Reading side-chain swaps in an antibody against a Bacillaceae group-specific protein

The target is a group-specific protein from Bacillaceae: MGRNKYEGSWIESNFIEIDWMLSKENLVELLKSVVNGTSQFTHQQICNWCDKHYTDETELDGEKLYDVLEDISTQWDLYLTNTYTLKELQHMDFSKVKLPIEWFERWVGELS

The starting antibody Fv, numbered sequentially along each chain, is: VH: QITLKESGPTLVKPTQTLTLTCTFSGFSIGTGPDFYSWIRQPPGKALEWLASISGSNDEAYNPSLKSRLTVTKDTSKNQVVLTMTNMDPVDTATYYCARLERGGFAYWGQGTLVTVSS VL: DIQMTQSPSSLSTSVGDRVTITCRASQDISDDVAWYQQKPGKAPKLLIYDASNLYSGVASRFSGSGSGTDFTFTISSLQPEDVATYFCQQVYSFPLTFGQGTKLEIK

The predicted pose of the binder on its target:
Amino acid sequence: MGRNKYEGSWIESNFIEIDWMLSKENLVELLKSVVNGTSQFTHQQICNWCDKHYTDETELDGEKLYDVLEDISTQWDLYLTNTYTLKELQHMDFSKVKLPIEWFERWVGELS
Amino acid sequence: QITLKESGPTLVKPTQTLTLTCTFSGFSIGTGPDFYSWIRQPPGKALEWLASISGSNDEAYNPSLKSRLTVTKDTSKNQVVLTMTNMDPVDTATYYCARLERGGFAYWGQGTLVTVSS
Amino acid sequence: DIQMTQSPSSLSTSVGDRVTITCRASQDISDDVAWYQQKPGKAPKLLIYDASNLYSGVASRFSGSGSGTDFTFTISSLQPEDVATYFCQQVYSFPLTFGQGTKLEIK
């Protein structure tokens, strides 16, 4: 329970959560949709979905799915803090942030 | 009136986990762009930033300590909690919570001295 | 990581004197510098933000200047109550970092 890494935008009134159930198949579909350019969700929405399921879980240890969820959530925070100044982080619209596509390719590969 | 207050143990043994709680009064920590932060200061030495969490749960950690630190926020209690694992005598310091606004840390708790010794 | 190098490390001067403390960032940080005063046993107190802006309730003898990498903090006329340690801090990006401090004493 030492992980509280829910990642939101501080502009939460416009945040629409992905209501898909957690499964490997659903995660692969979300990730592949980014790689293929067909995603109906922002990168923020996908990363928040991963963080929610990582932090809400009651089963999970040792599974590859869980490791990938954790990594996606962690890399989102690191990308933001490594890419933007503090002033930007305090005022920006996170729904427009795009992670490198090769990260999604890597995560898909890890789930294979 | 805005106040911040640190609470937790003042003496821990090497290898133990430290848990410190900051309780905020006079405003809600649940939203907004401010970062609620933990900063420590060894006796006679410089301030060292440890971790921050924002109103929207964005987290940042000092990379030299990242594997040992976890920061969490409980909006219902208006509290921020720091957990630091594997304490060592070199971690002896005054631990502050503070609110980072645009431009700097305008609000600080009084600080709590944590001594790590056998 | 952005290093903040502060000088001098200590300073002893007389009431009424002008005090100057400098801080150098290891990279361009625009004007994203804060200055703090800290008295023994107390938390730091914010004096200056955005390099040159006086925080609310802070005496007008305190000022700051600079941008980019070189920053200066000034007390125009030192008062007895100004005996303290002064720190600069960059607030440009994480990880947040502080200068090592300048201990100010009165002769």

All structures and outcomes here are computed predictions about the interface, not measurements.

Round 1 swaps heavy Gly32 to Ile and light Tyr92 to Ser. The glycine grazes target Trp10, while the tyrosine rests on target Thr85 and shares a backbone hydrogen bond with target Leu86. Does the pair make this a weaker binder?

Prediction: Yes, far weaker. The model finds no reliable placement for the antibody. Losing the aromatic ring or crowding the glycine's loop could each be responsible.

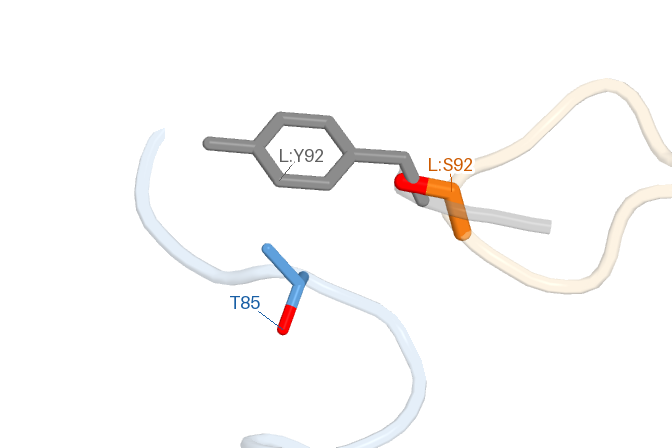
Light Tyr92 to Ser near target Thr85, with the old side chain gray, the new one orange and the target blue. Dashes in these pictures mark polar contacts in a single prediction; the description keeps to bonds found in a majority of the models.

Round 2 swaps heavy Glu59 to Asp. The glutamate sits near another negative charge, target Asp77. Could this cost the binder some grip?

Prediction: No, the grip stays about as before. The binder shifts, but the shorter acid still faces Asp77, so the repulsion probably remains.

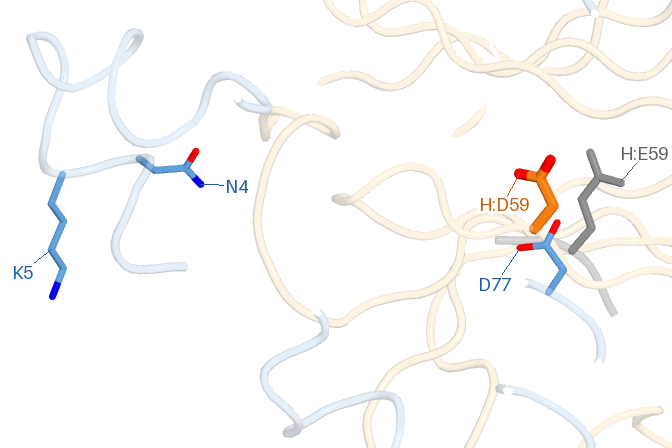
Heavy Glu59 to Asp, with target Asn4, Lys5 and Asp77.

Round 3 swaps heavy Asn57 to Gln and heavy Ala60 to Met. The asparagine has no lasting contact, and the alanine just brushes target Thr81. Weaker or stronger?

Prediction: Weaker. No dependable binding arrangement emerges. Methionine may be too bulky here, but neither swap is tested alone.

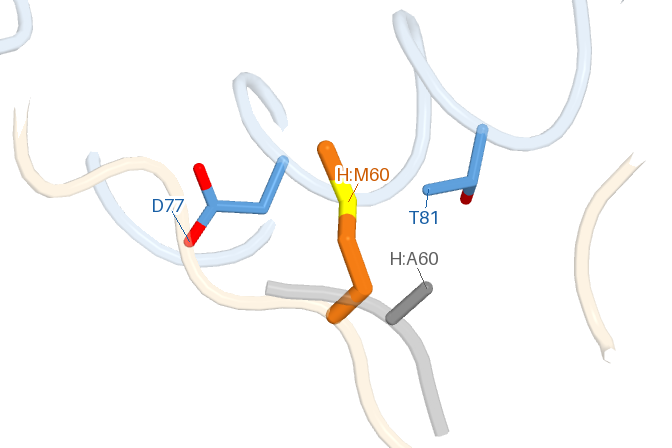
Heavy Ala60 to Met, with target Asp77 and Thr81.

Round 4 swaps heavy Arg102 to His. The arginine leans on target His91, close to the likewise positive target Lys87. Does histidine improve recognition?

Prediction: No, recognition is essentially unaffected. In a shifted pose, histidine lies against Lys87. Easing the repulsion may only offset the lost His91 contact.

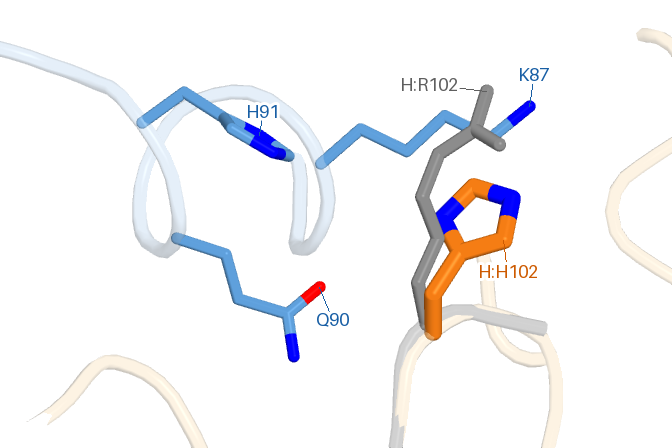
Heavy Arg102 to His, with target Lys87, Gln90 and His91.

Round 5 swaps heavy Phe35 to Trp, enlarging a ring that presses on target Leu86. Is binding lower or higher afterward?

Prediction: Neither; essentially the same. Tryptophan reaches target Leu86 and Leu89, and the binder moves so that heavy Asp58 meets target Leu80 and hydrogen-bonds to target Trp76. The extra contacts bring no clear benefit, so the start remains the best design so far.

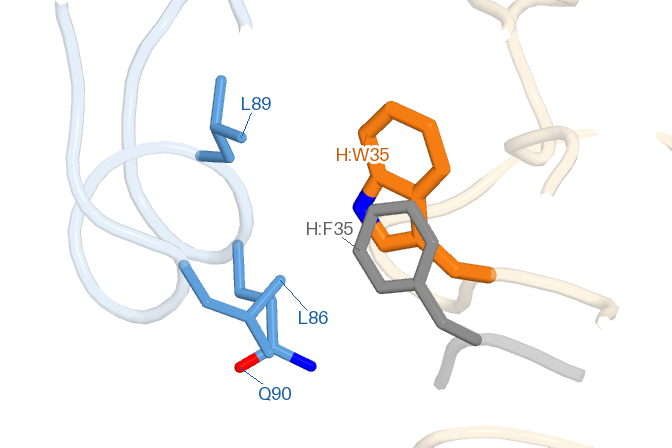
Heavy Phe35 to Trp, with target Leu86, Leu89 and Gln90.

Round 6 swaps light Ser93 to Arg. The serine lightly touches target Tyr84, Thr85 and Leu86. For binding, is this an upgrade or a downgrade?

Prediction: An upgrade, and it is carried forward. The pose adjusts, and arginine also skims target Asn82 and Thr83. Its long, positive side chain may suit the backbone oxygens at this helix end, though such faint contacts explain little.

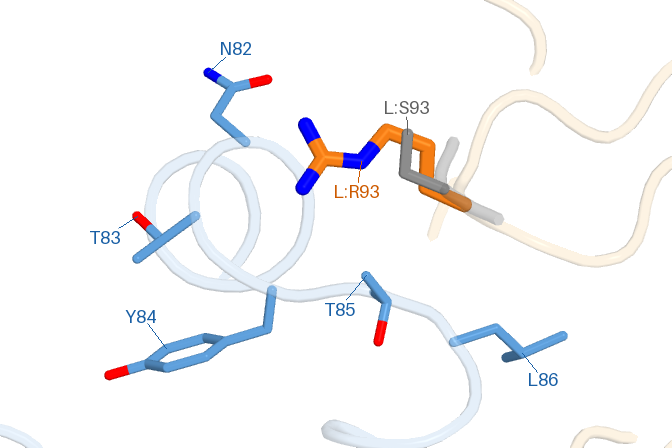
Light Ser93 to Arg, with target Asn82 through Leu86.

Round 7 swaps light Asp32 to Tyr. The aspartate lies against target Lys87 and forms a salt bridge with it. Does tyrosine make the binder weaker?

Prediction: Yes, far weaker. The antibody can no longer be placed with confidence. A bulky, neutral ring cannot pair with lysine's charge, which suggests that this bridge is an anchor.

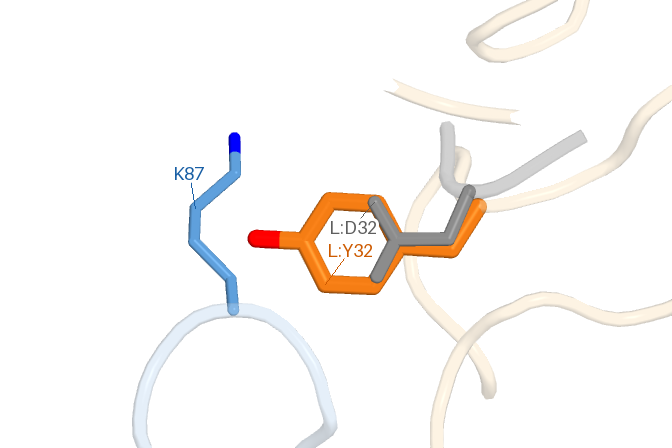
Light Asp32 to Tyr, with target Lys87.

Round 8 swaps heavy Thr31 to Gln, at a position without a consistent target partner. Could this loosen the binder's grip?

Prediction: No, the grip stays much as before. Although the pose moves, glutamine finds no partner either, which probably explains the indifference.

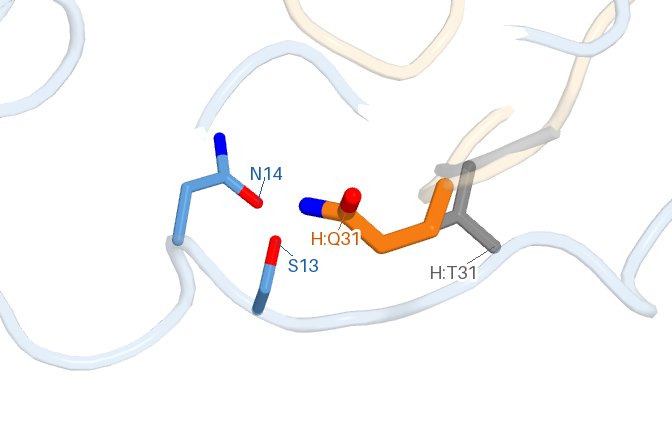
Heavy Thr31 to Gln, with target Ser13 and Asn14.

Round 9 swaps heavy Pro33 to Leu and heavy Asp34 to Gln. The proline rests against target Gln90, which the aspartate only grazes. Is this binder weaker or stronger?

Prediction: Weaker. With the binder repositioned, leucine still meets Gln90, and the new glutamine brushes target Gly8. Losing proline's stiffness or aspartate's charge might unsettle the loop, but the contacts single out neither.

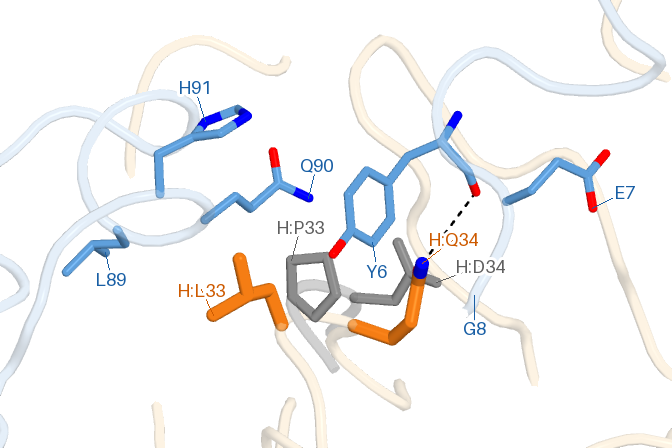
Heavy Pro33 to Leu and Asp34 to Gln, with target Tyr6, Gly8 and Gln90.

Round 10 swaps heavy Phe35 to Leu. In the best design so far, the ring nestles against target Leu86, Leu89 and Gln90. Does leucine improve recognition?

Prediction: No, recognition worsens. Leucine keeps Leu86 but trades the other two for target Trp10. The shift also brings heavy Ser54 onto Trp10 and separates heavy Glu59 from target Asp77, without making up the loss. Since tryptophan is tolerated, this position seems to prefer a broad aromatic ring.

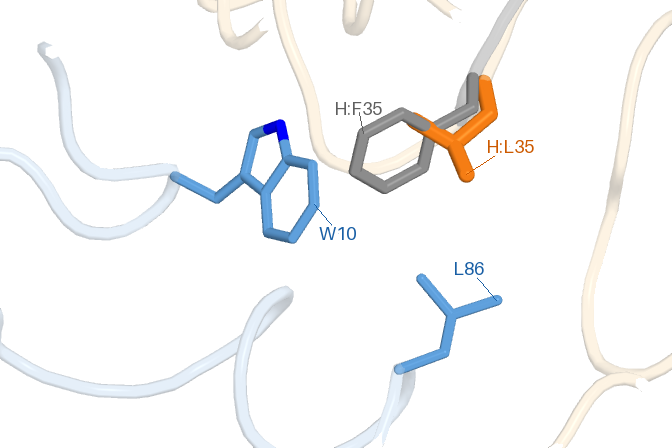
Heavy Phe35 to Leu, with target Trp10 and Leu86 and the old binder overlaid on the new pose.

Round 11 swaps heavy Gly32 to Asn. The glycine currently makes no regular contact with the target. Is binding lower or higher with asparagine?

Prediction: Lower. The binder shifts, and asparagine only skims target Gly8 and Trp10. The loop may need glycine's small size or backbone freedom, which would also fit round 1.

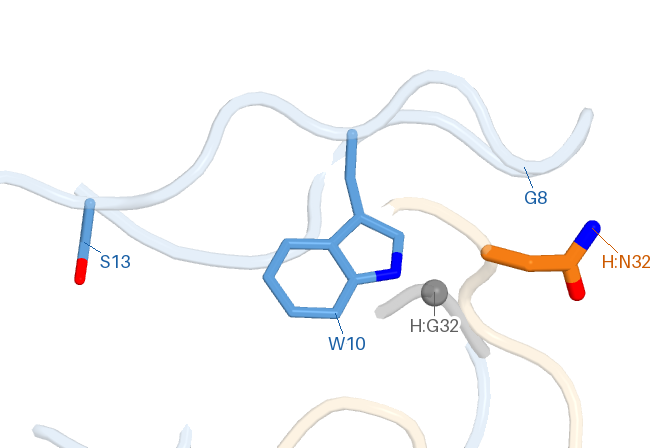
Heavy Gly32 to Asn, with target Gly8, Trp10 and Ser13.

Round 12 swaps heavy Asp58 to Leu. The aspartate hydrogen-bonds to target Trp76, touches target Phe94 and sits near the like charge of target Asp77. Is the variant an upgrade or a downgrade?

Prediction: A large upgrade, and it becomes the best design so far. Leucine settles against target Asp77, Leu80 and Leu89, while heavy Phe35 loses Leu89 as the pose moves. Removing a repelling charge and covering hydrophobic surface probably outweigh the lost hydrogen bond.

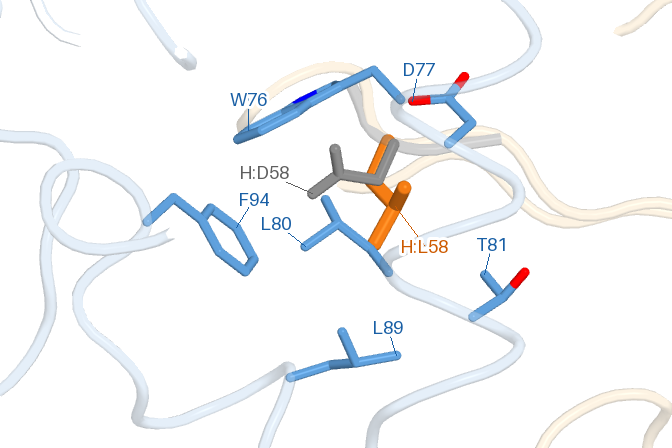
Heavy Asp58 to Leu, with target Trp76, Asp77, Leu80, Leu89 and Phe94.

Round 13 swaps heavy Gly30 to Thr, where the glycine has no lasting target contact. Does this make the binder weaker?

Prediction: No, binding is about unchanged. Threonine also stays clear of the target. Unlike heavy Gly32, this glycine appears replaceable.

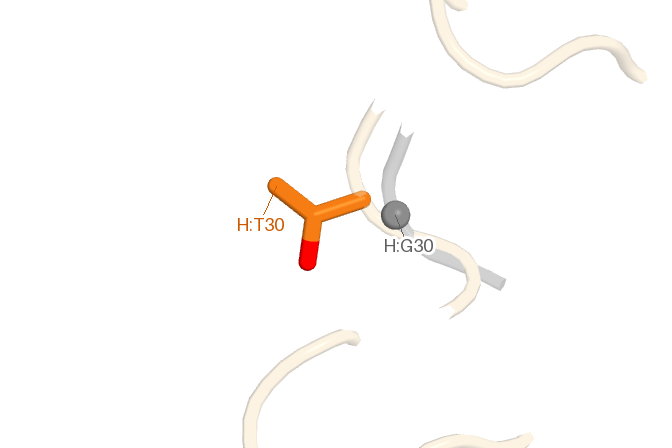
Heavy Gly30 to Thr, with no target residue near enough to draw.

Round 14 swaps heavy Pro33 to Val. The proline now touches target Tyr6, Trp10 and Gln90, with a backbone hydrogen bond to the last. Could valine cost some grip?

Prediction: No, the grip holds about steady. In a shifted pose, valine keeps only Gln90, hydrogen bond included. Proline's ring therefore looks dispensable, so its loss alone may not explain round 9.

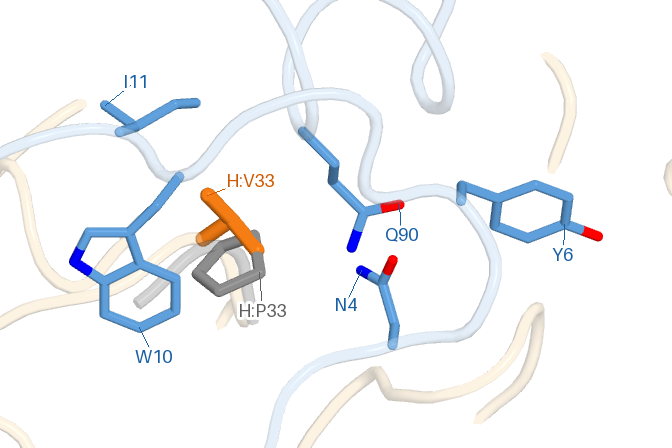
Heavy Pro33 to Val, with target Tyr6, Trp10 and Gln90.

Round 15 swaps heavy Glu59 to Lys and heavy Arg102 to Glu. Glu59 makes a backbone hydrogen bond to target Asp77 while sharing its charge. Arg102 now lies against target Tyr6 and the positive target Lys5. Weaker or stronger?

Prediction: Stronger, and both swaps are kept. Lys59 forms salt bridges with target Asp51 and Asp77. Glu102 contacts target Tyr6, Lys87 and His91, hydrogen-bonding to the histidine. Each reversal plausibly turns repulsion into attraction, but the credit cannot be divided.

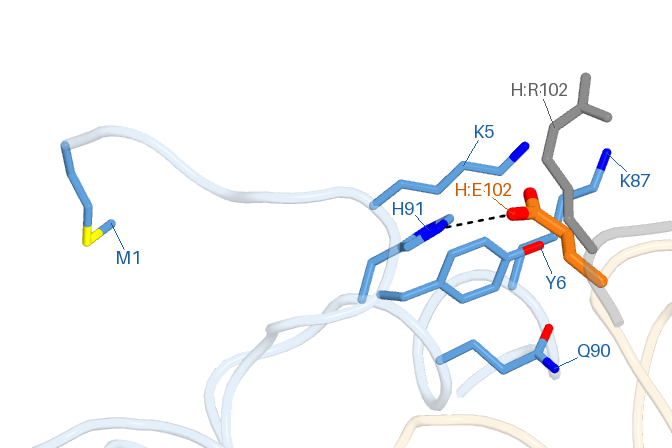
Heavy Arg102 to Glu, with target Lys5, Tyr6, Lys87 and His91.

Round 16 swaps heavy Leu58 to Asn. The leucine covers target Asp77, Leu80 and Leu89. Does asparagine confer improved recognition?

Prediction: No, recognition worsens greatly. The binder adopts a different pose, with asparagine hydrogen-bonding to target Asp51 and Ser73 and lying against target Ser73 and Thr74. Asparagine is neutral too, so leucine's advantage likely involves hydrophobic packing as well as charge removal.

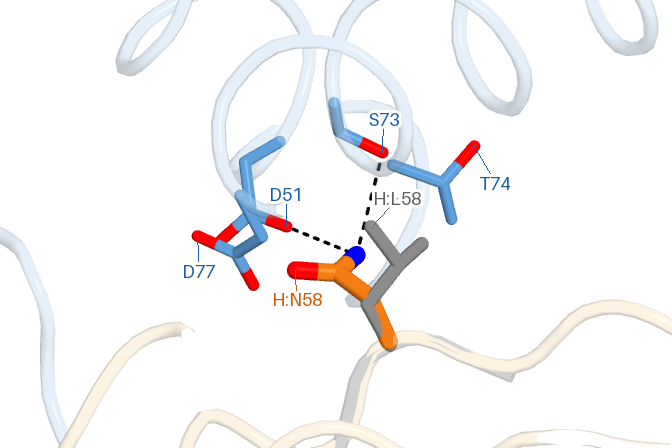
Heavy Leu58 to Asn, with target Asp51, Ser73, Thr74 and Asp77 and the old binder overlaid on the new pose.

Round 17 swaps heavy Ser56 to Glu and heavy Asn57 to Ser. Ser56 rests on target Trp10, and Asn57 grazes target Asp51 and Asp77. Is binding lower or higher afterward?

Prediction: Neither; essentially the same, so the pair is not kept. Glu56 touches target Trp10 and Phe94, while Ser57 brushes Asp77. These peripheral contacts seem to matter little.

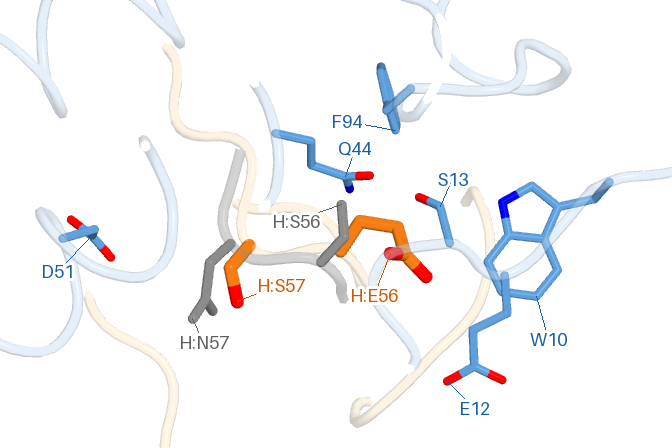
Heavy Ser56 to Glu and Asn57 to Ser, with target Trp10, Asp51 and Phe94.

The best design overall carries light Ser93 to Arg, heavy Asp58 to Leu, heavy Glu59 to Lys and heavy Arg102 to Glu. Its interface is confidently modelled, and it is predicted to bind far better than the start: VH: QITLKESGPTLVKPTQTLTLTCTFSGFSIGTGPDFYSWIRQPPGKALEWLASISGSNLKAYNPSLKSRLTVTKDTSKNQVVLTMTNMDPVDTATYYCARLEEGGFAYWGQGTLVTVSS VL: DIQMTQSPSSLSTSVGDRVTITCRASQDISDDVAWYQQKPGKAPKLLIYDASNLYSGVASRFSGSGSGTDFTFTISSLQPEDVATYFCQQVYRFPLTFGQGTKLEIK

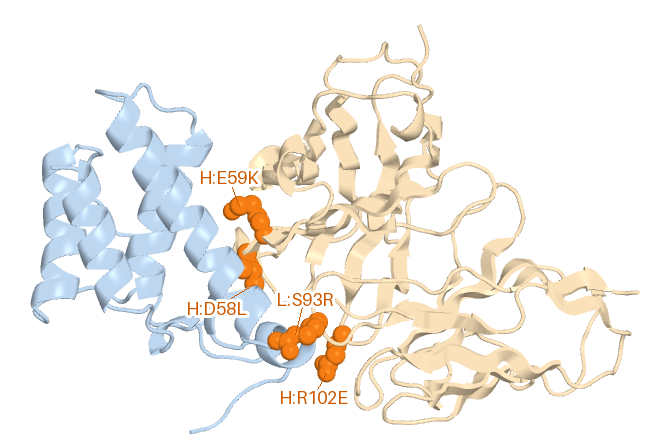
The final complex, with the target pale blue, the binder pale orange and side chains that differ from the start as orange spheres.

So what does this target want? The predictions favor hydrophobic cover for its leucines: heavy Leu58 on target Leu80 and Leu89, and an aromatic ring at heavy position 35 on target Leu86, alongside the untested heavy Leu100 and light Phe94. Nearby, light Tyr92 lies on target Thr85, and light Arg93 hydrogen-bonds to the backbone of target Asn82 in the final model.

They also favor complementary charges around that patch. Light Asp31, Asp32 and Asp50 form salt bridges with target Lys87. Heavy Lys59 and Glu102, favored as a pair, face target Asp51 and Asp77 and target Lys87 and His91, respectively.

The predictions argue against a polar residue at heavy position 58, losing the ring at heavy position 35, enlarging heavy Gly32, or trading light Asp32 for a bulky neutral side chain.